Student: The target is a bacterial diketogulonate reductase-like aldo/keto reductase.

Target sequence: MPMLGLGTYSLHGDECINVILSAIKLGYRKFDTATFYGNEEEVGEAILRSGVPREEFFICTKLYPNEFGHAEEAIEASLARLDIGYVDLMLLHHPGRNDVEAYKVMERAMAAGKIRSLGVSNYYIEEMTEFLPKVSIKPVMTQNEIHPYYQEKEVRKYMHRNGIVIEGWYPFGDRGYTKAMFSNETLKKIAEAHGKSPTQVILRWDLQHGVAVIPGSSNPGHQKENISVFDFELIPEEMARIDALDRNEKNDWY

Starting binder: MKVDVDNKKFREFSRKLVKIYFYEGEEAAVKFVRENTKEKDPEEAFKFIMLALKYGLPDFVFEFLP

Co-folded model of the target and the binder:
């Protein structure tokens, strides 16, 4: 599983296709979508148009909780919309009623070669502790909100102890809370010291904690910036300063 | 701006609402909206809230919250 990919939330139509094609040209090979995003068809179309062999890609989609009660049909519908032969990873998008049943349907789809690996999203310690004993195949990862103001240090420790990768998501948009974080003087000073942006510092900080990242951007310059996080390293003092920014403030509405 | 809605209060409301939706379904979620807002049409309000959350409109002021 690649540690960096492109998030596709809020991308639709021709824009979605063109954004993904731009990212593929920049070297992106991992793309994150979901039934909830309504853009699985566009993701599949971009992969087809790219001319890059399917096996070079890592494609993730997700079942939404209202689909858990009919997960077999929902998986087939996602596969049909993507039309790429198989998915590399399928997530339960949130915990909810019938999540264990839906996951067992995903286990069967994996045995059938339709799904290569299984994961969850928005599972915290309590949810995961109740979930793990009830399933046969351990989730390879959970996708949770992770950023300098919501670091979930106990959740990260728990998941790593259980051999589960955390993939951190954070909306890098024009939302007021997100803009305030990018204006943080600690992040700006560290970024300046490395000739990088605050976004690159945040992504690098996650990677150095073993947290995978899926930044989204419709701008090719930002896409190139976001993938350019493997040519520098934050020193222990810089990591400690970012770790100290934790406010335990969840931004997401889940 | 007609109504000033505390973003923190909206996040707390929305987290409870979506948990009910995920574990109990739409009918229970609509009931929660009816019991916890001033909305005359809680079904339409629920759908609007879910669209607003889907498209990332948390900074919009919702007149239905106290």

Tutor: Every structure and outcome here comes from prediction rather than measurement.

Student: What do S14L, L51E and K54R do in the first trial?

Tutor: Predicted affinity increases, and this becomes the working design. On the binder's first helix, Ser14 only grazes target Trp253, whereas Leu14 rests against it. On the third helix, Arg54 keeps lysine's packing and hydrogen bond with target Phe36 but loses the bond to Tyr9, while position 51 makes no lasting contact either way. Binder Met50 and Leu53 also settle against target Phe36, with Met50 reaching Tyr64 too. Better covering of aromatic rings is a plausible cause, though no single swap can take credit.

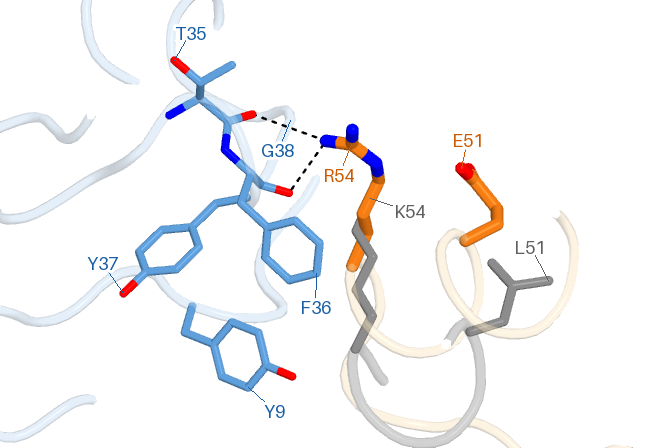
K54R and L51E are shown with target Tyr9 and Phe36, with old side chains gray, new ones orange and target residues blue. The close-ups each come from a single predicted structure, whose polar contacts are dashed; a bond that most other predictions lack is treated as absent in the text.

Student: What about D6Y, R15H and M50K?

Tutor: They decrease predicted affinity. Binder Arg15 hydrogen-bonds to the backbone of target Lys250 and Asp252 and lies against Trp253 and Tyr254. The shorter histidine bonds to the backbone of those two aromatics instead. Binder Lys50 only brushes target Phe36, where methionine covers both Phe36 and Tyr64, and the pose shifts. Position 6 stays out of contact, so lost reach at 15 and lost nonpolar packing at 50 are both suspects.

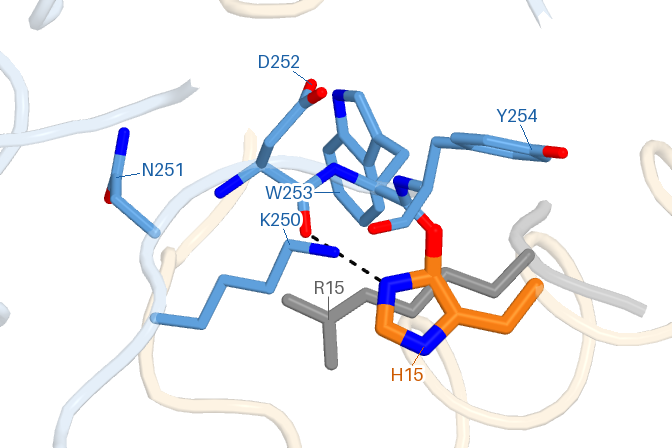
R15H is shown with target Lys250, Asp252, Trp253 and Tyr254.

Student: How do D6E and F22Q fare?

Tutor: Predicted affinity decreases. Phe22, on the binder's first helix, sits against target Tyr64, Pro65, His94 and Tyr254. Glutamine adds a hydrogen bond to His94 but loses both tyrosines, while binder Glu6 merely skims target Gly176 and Tyr177. A new polar bond apparently does not replace a ring among these other rings.

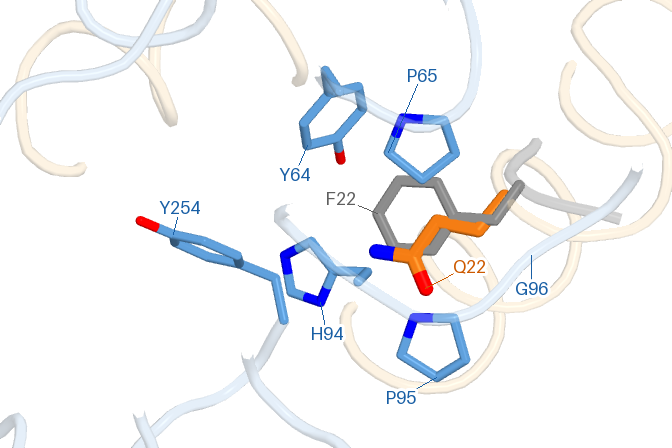
F22Q is shown with target Tyr64, Pro65, His94 and Tyr254.

Student: And E43K with F64L?

Tutor: Predicted affinity is essentially unchanged, so neither is kept. These binder positions, on the third and fourth helices, have no persistent contact with the target before or after, which may be why even a charge reversal is tolerated.

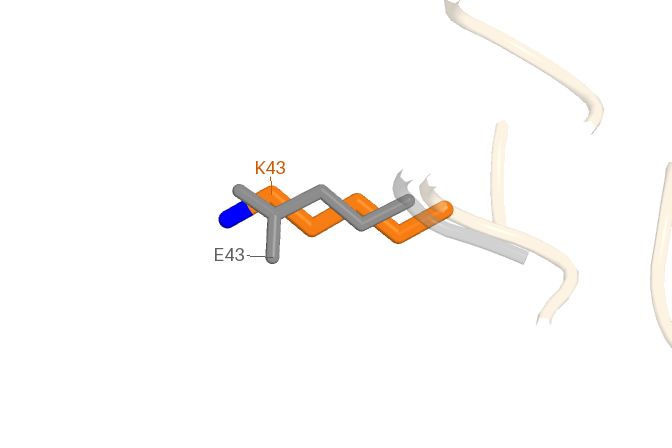
E43K is shown, with no target residue near enough to draw.

Student: What happens with V18A, Y23L and G56P?

Tutor: This set lowers predicted affinity. Shrinking binder Val18 to alanine moves its contact from target Tyr254 to Trp253. Binder Tyr23 covers target Pro95 and Gly96, but leucine keeps only Gly96. In a binder loop, Pro56 gains packing against target Ser10, yet binder Arg11 and Phe22 lose their respective contacts with target Trp253 and Tyr254. Thinner packing along the first helix probably outweighs the gains.

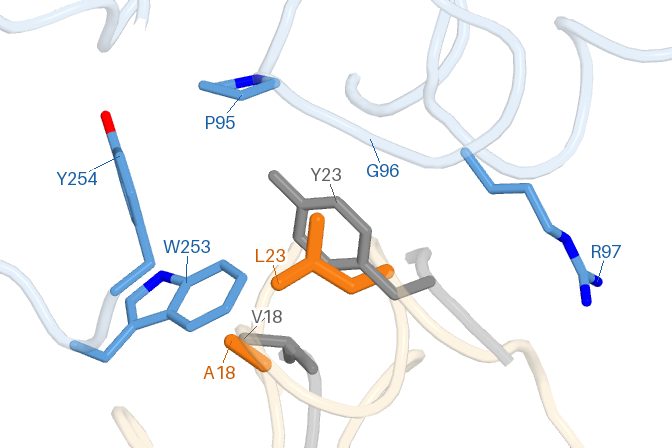
Y23L and V18A are shown with target Pro95, Gly96, Trp253 and Tyr254.

Student: What comes of Y21T, F22M and Y55H?

Tutor: A large decrease in predicted affinity. Binder Tyr21 touches and hydrogen-bonds to target Asn66, and the short threonine does neither. Binder Met22 holds on to target Pro65 and His94 but gives up Tyr64 and Tyr254. Binder His55 still meets target His12, as tyrosine does. The contacts point to the removal of two neighboring rings on the first helix, without separating their effects.

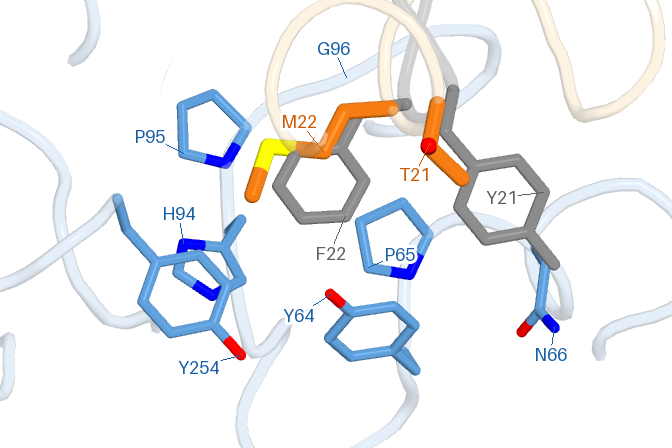
F22M and Y21T are shown with target Tyr64, Pro65, Asn66 and His94.

Student: How about V5E and L57K?

Tutor: Predicted affinity holds about level, and the working design stays. Both lie in binder loops. Position 5 makes no stable contact, while Lys57 loses leucine's packing against target Trp253, and the pose shifts. The contacts do not explain why this costs so little.

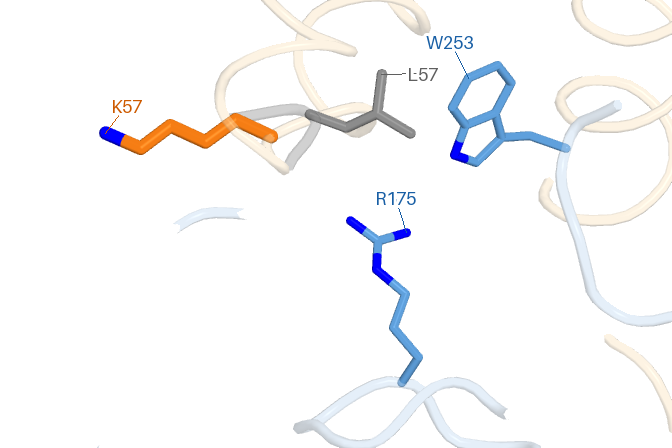
L57K is shown with target Arg175 and Trp253.

Student: What does the trial of V18L and P66K give?

Tutor: It increases predicted affinity, and both swaps join the working design. Binder Leu18 leans on target Trp253, where valine leans on Tyr254, and the backbone of binder Tyr55 gains a hydrogen bond to target His12. The binder's last residue, 66, stays clear of the target. Alanine at 18 also reaches Trp253, in a set that loses ground, so any benefit may come from leucine's larger nonpolar surface, though it is not tested alone.

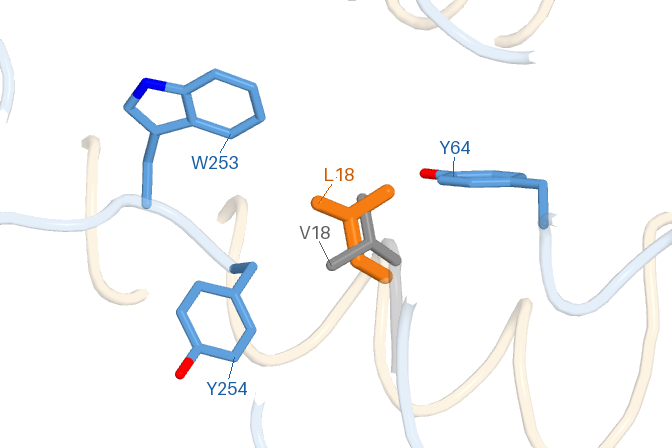
V18L is shown with target Tyr64, Trp253 and Tyr254.

Student: And V3S with F10V?

Tutor: There is no real change in predicted affinity, and neither is carried forward. Neither binder position engages the target steadily. Hydrogen bonds from binder Arg54 to target Thr35 and from binder Tyr55 to target His12 disappear, which suggests that these two bonds are not decisive.

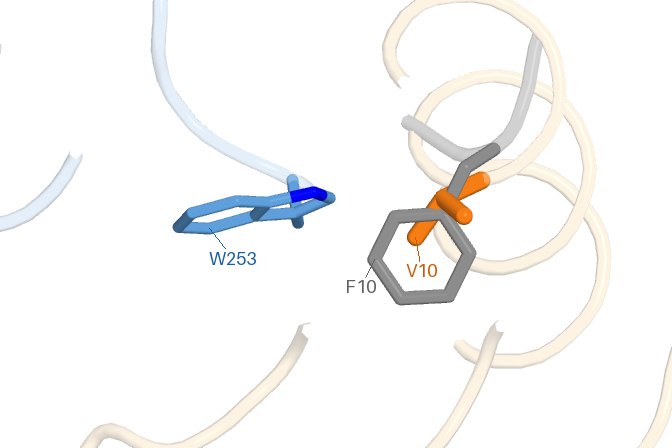
F10V is shown with target Trp253.

Student: What follows from R15K, L18D and Y55A?

Tutor: Predicted affinity decreases sharply. No reliable bound arrangement emerges, so the new contacts are unknown. On chemical grounds, lysine offers fewer hydrogen-bonding options than binder Arg15, aspartate puts a charge where binder Leu18 meets target Trp253, and alanine removes the ring lying against target His12. Any of these could contribute.

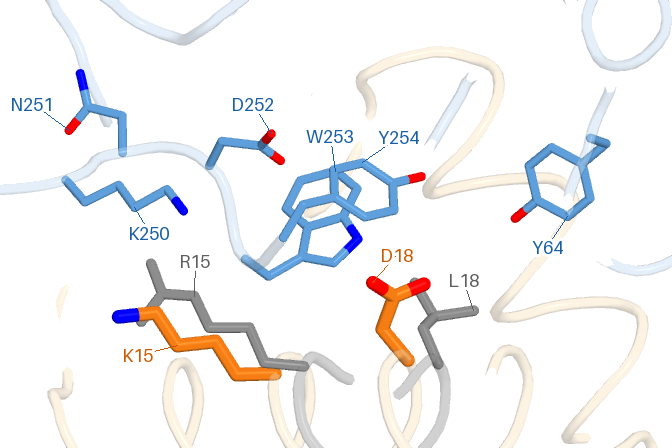
R15K and L18D are shown with target Lys250, Asp252, Trp253 and Tyr254.

Student: How does the design respond to L14R and E24T?

Tutor: Its predicted affinity goes down. Binder Arg14 still lies against target Trp253, and the backbone of binder Thr24 bonds to target Arg97, which glutamate hardly reaches. However, binder Arg11 loses its packing against Trp253, binder Arg15 loses its backbone bond to it, and the bond from binder Tyr55 to target His12 goes too. Another arginine beside those two may unsettle the fit around the tryptophan.

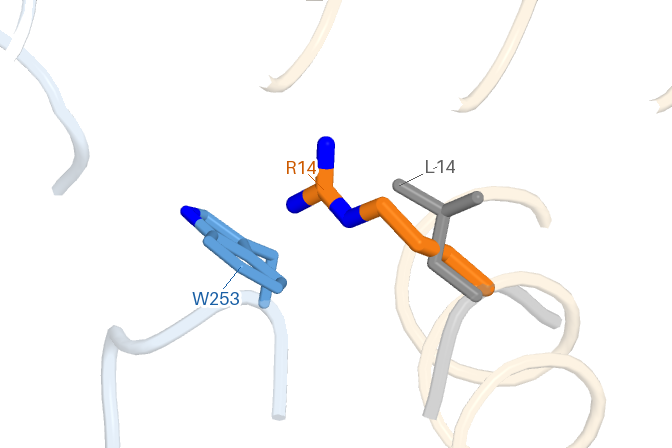
L14R is shown with target Trp253.

Student: What about R54W and Y55T?

Tutor: The decrease in predicted affinity is large. Binder Trp54 spreads over target His12, Phe36, Tyr37 and Gly38, keeping arginine's bond to the Phe36 backbone but not to Thr35. Binder Thr55 leaves target His12 and only grazes Ser10, while binder Pro58 gains contact with target Arg175. Touching more residues need not mean a better fit: the bulky tryptophan may displace its neighbor from His12.

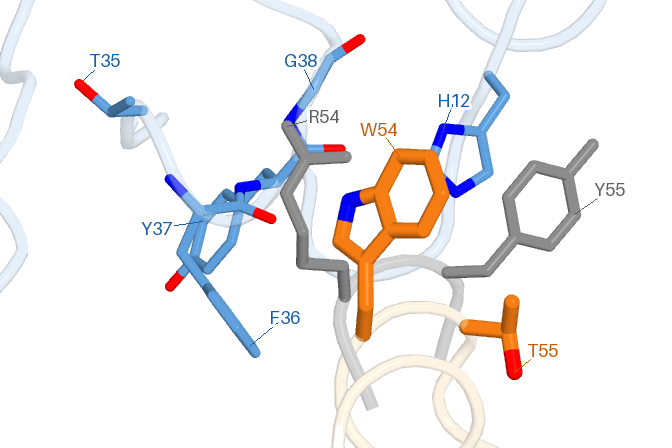
R54W and Y55T are shown with target His12, Thr35, Phe36, Tyr37 and Gly38.

Student: Where do L18V, F22N and P58G lead?

Tutor: To lower predicted affinity. Binder Asn22 keeps target Pro65 and the backbone bond to Arg97 but loses Tyr64 and His94, although binder Tyr21 picks up Tyr64. Binder Val18 touches target Trp253 and Tyr254, and binder Gly58 gives up proline's faint contact with Trp253. Losing the ring at 22 fits the earlier trials, but undoing Leu18 may matter too.

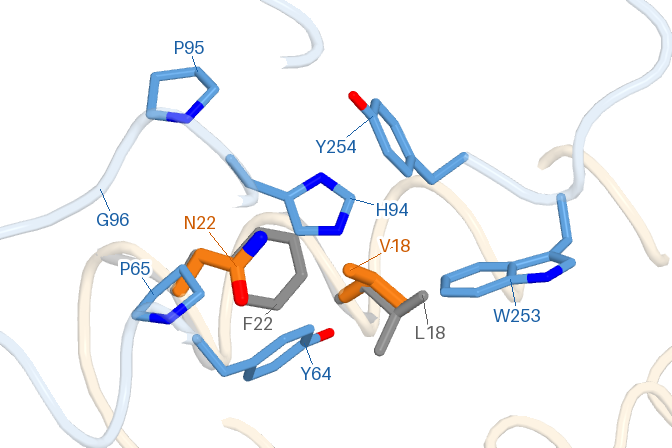
F22N and L18V are shown with target Tyr64, Pro65, His94 and Trp253.

Student: And R54Y with Y55T?

Tutor: Predicted affinity decreases. Binder Tyr54 lies against target Phe36 and Gly38 without either of arginine's bonds to the target backbone. Binder Thr55 keeps its backbone bond to target His12 but lacks the ring's packing. Since the R54W trial shares Y55T and falls further, tyrosine seems better tolerated than tryptophan at 54. The cost of Y55T itself remains unresolved.

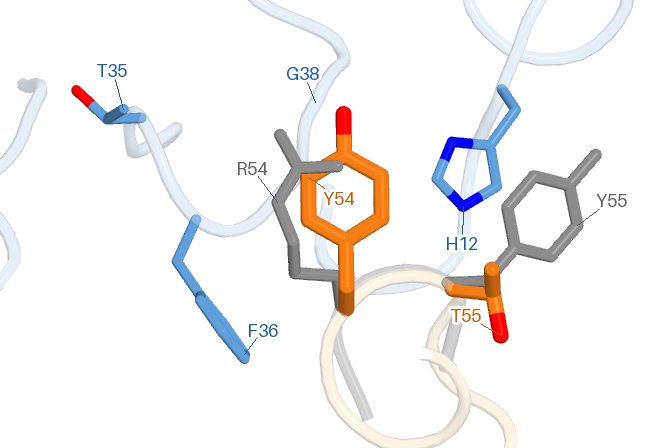
R54Y and Y55T are shown with target His12, Thr35, Phe36 and Gly38.

Student: What do R15N, F22Y and L53H do?

Tutor: Together they reduce predicted affinity. Binder Tyr22 adds hydrogen bonds to target Tyr64 and His94, and binder His53 adds one to target Tyr9, both keeping their packing. Binder Asn15, like histidine earlier, bonds to the backbone of target Trp253 and Tyr254 instead of Lys250 and Asp252. Losing arginine's reach may outweigh the new bonds, or the added polar groups may pay too much for shedding water.

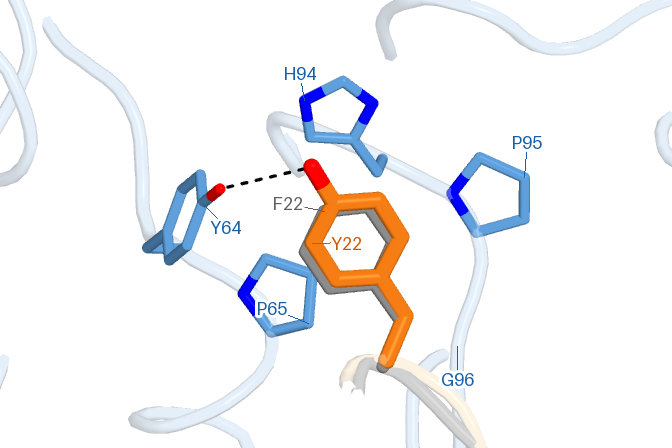
F22Y is shown with target Tyr64, Pro65 and His94.

Student: How do L14P and R15A turn out?

Tutor: Predicted affinity decreases here as well. Binder Ala15 keeps its backbone bond to target Trp253 and contact with Tyr254, but cannot bond to Lys250 or Asp252. Binder Pro14 still touches Trp253, while binder Arg11 no longer does. Proline also tends to disrupt helices, so either swap could be responsible.

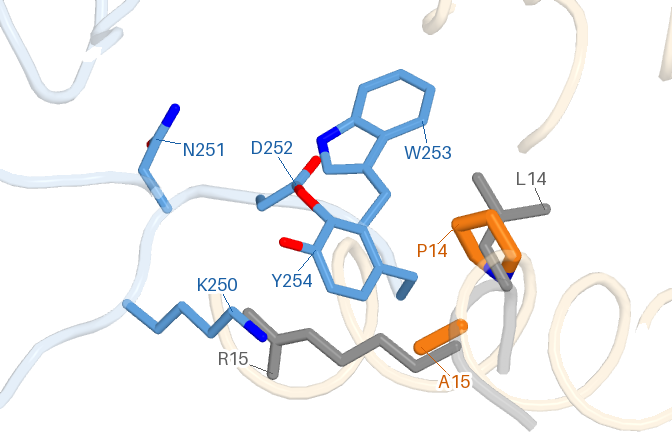
R15A and L14P are shown with target Lys250, Asp252, Trp253 and Tyr254.

Student: Which design is best overall?

Tutor: The working design carrying S14L, V18L, L51E, K54R and P66K. Its predicted affinity is far above the starting binder's, and its interface is modelled with confidence.

Final binder: MKVDVDNKKFREFLRKLLKIYFYEGEEAAVKFVRENTKEKDPEEAFKFIMEALRYGLPDFVFEFLK

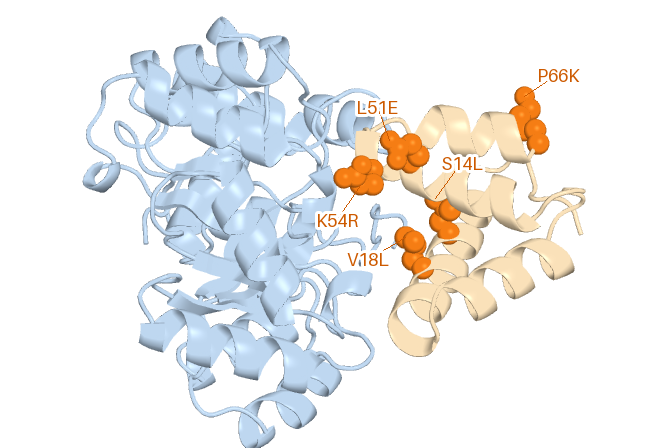
The final complex is shown with the target pale blue, the binder pale orange and side chains that differ from the start as orange spheres.

Student: What does this target want from a binder?

Tutor: The predictions favor nonpolar cover for its rings, together with arginines that reach its backbone. On the binder's first helix, that means leucines at 14 and 18 joining Arg11 around target Trp253, and Arg15 bonding to target Lys250 and Asp252. Three binder aromatics follow: Tyr21 at target Asn66, Phe22 at target Tyr64, Pro65 and His94, and Tyr23 at target Pro95 and Gly96. On the third helix, they favor Met50, Leu53 and Arg54 around target Phe36, with binder Tyr55 against target His12.

Because the swaps come in groups, each preference is an inference. Still, the predictions argue against shortening Arg15, putting charge at 14, 18 or 50, placing proline at 14, removing the rings at 21 to 23 or 55, and setting a bulky aromatic at 54. Extra hydrogen bonds alone do not reliably increase predicted affinity.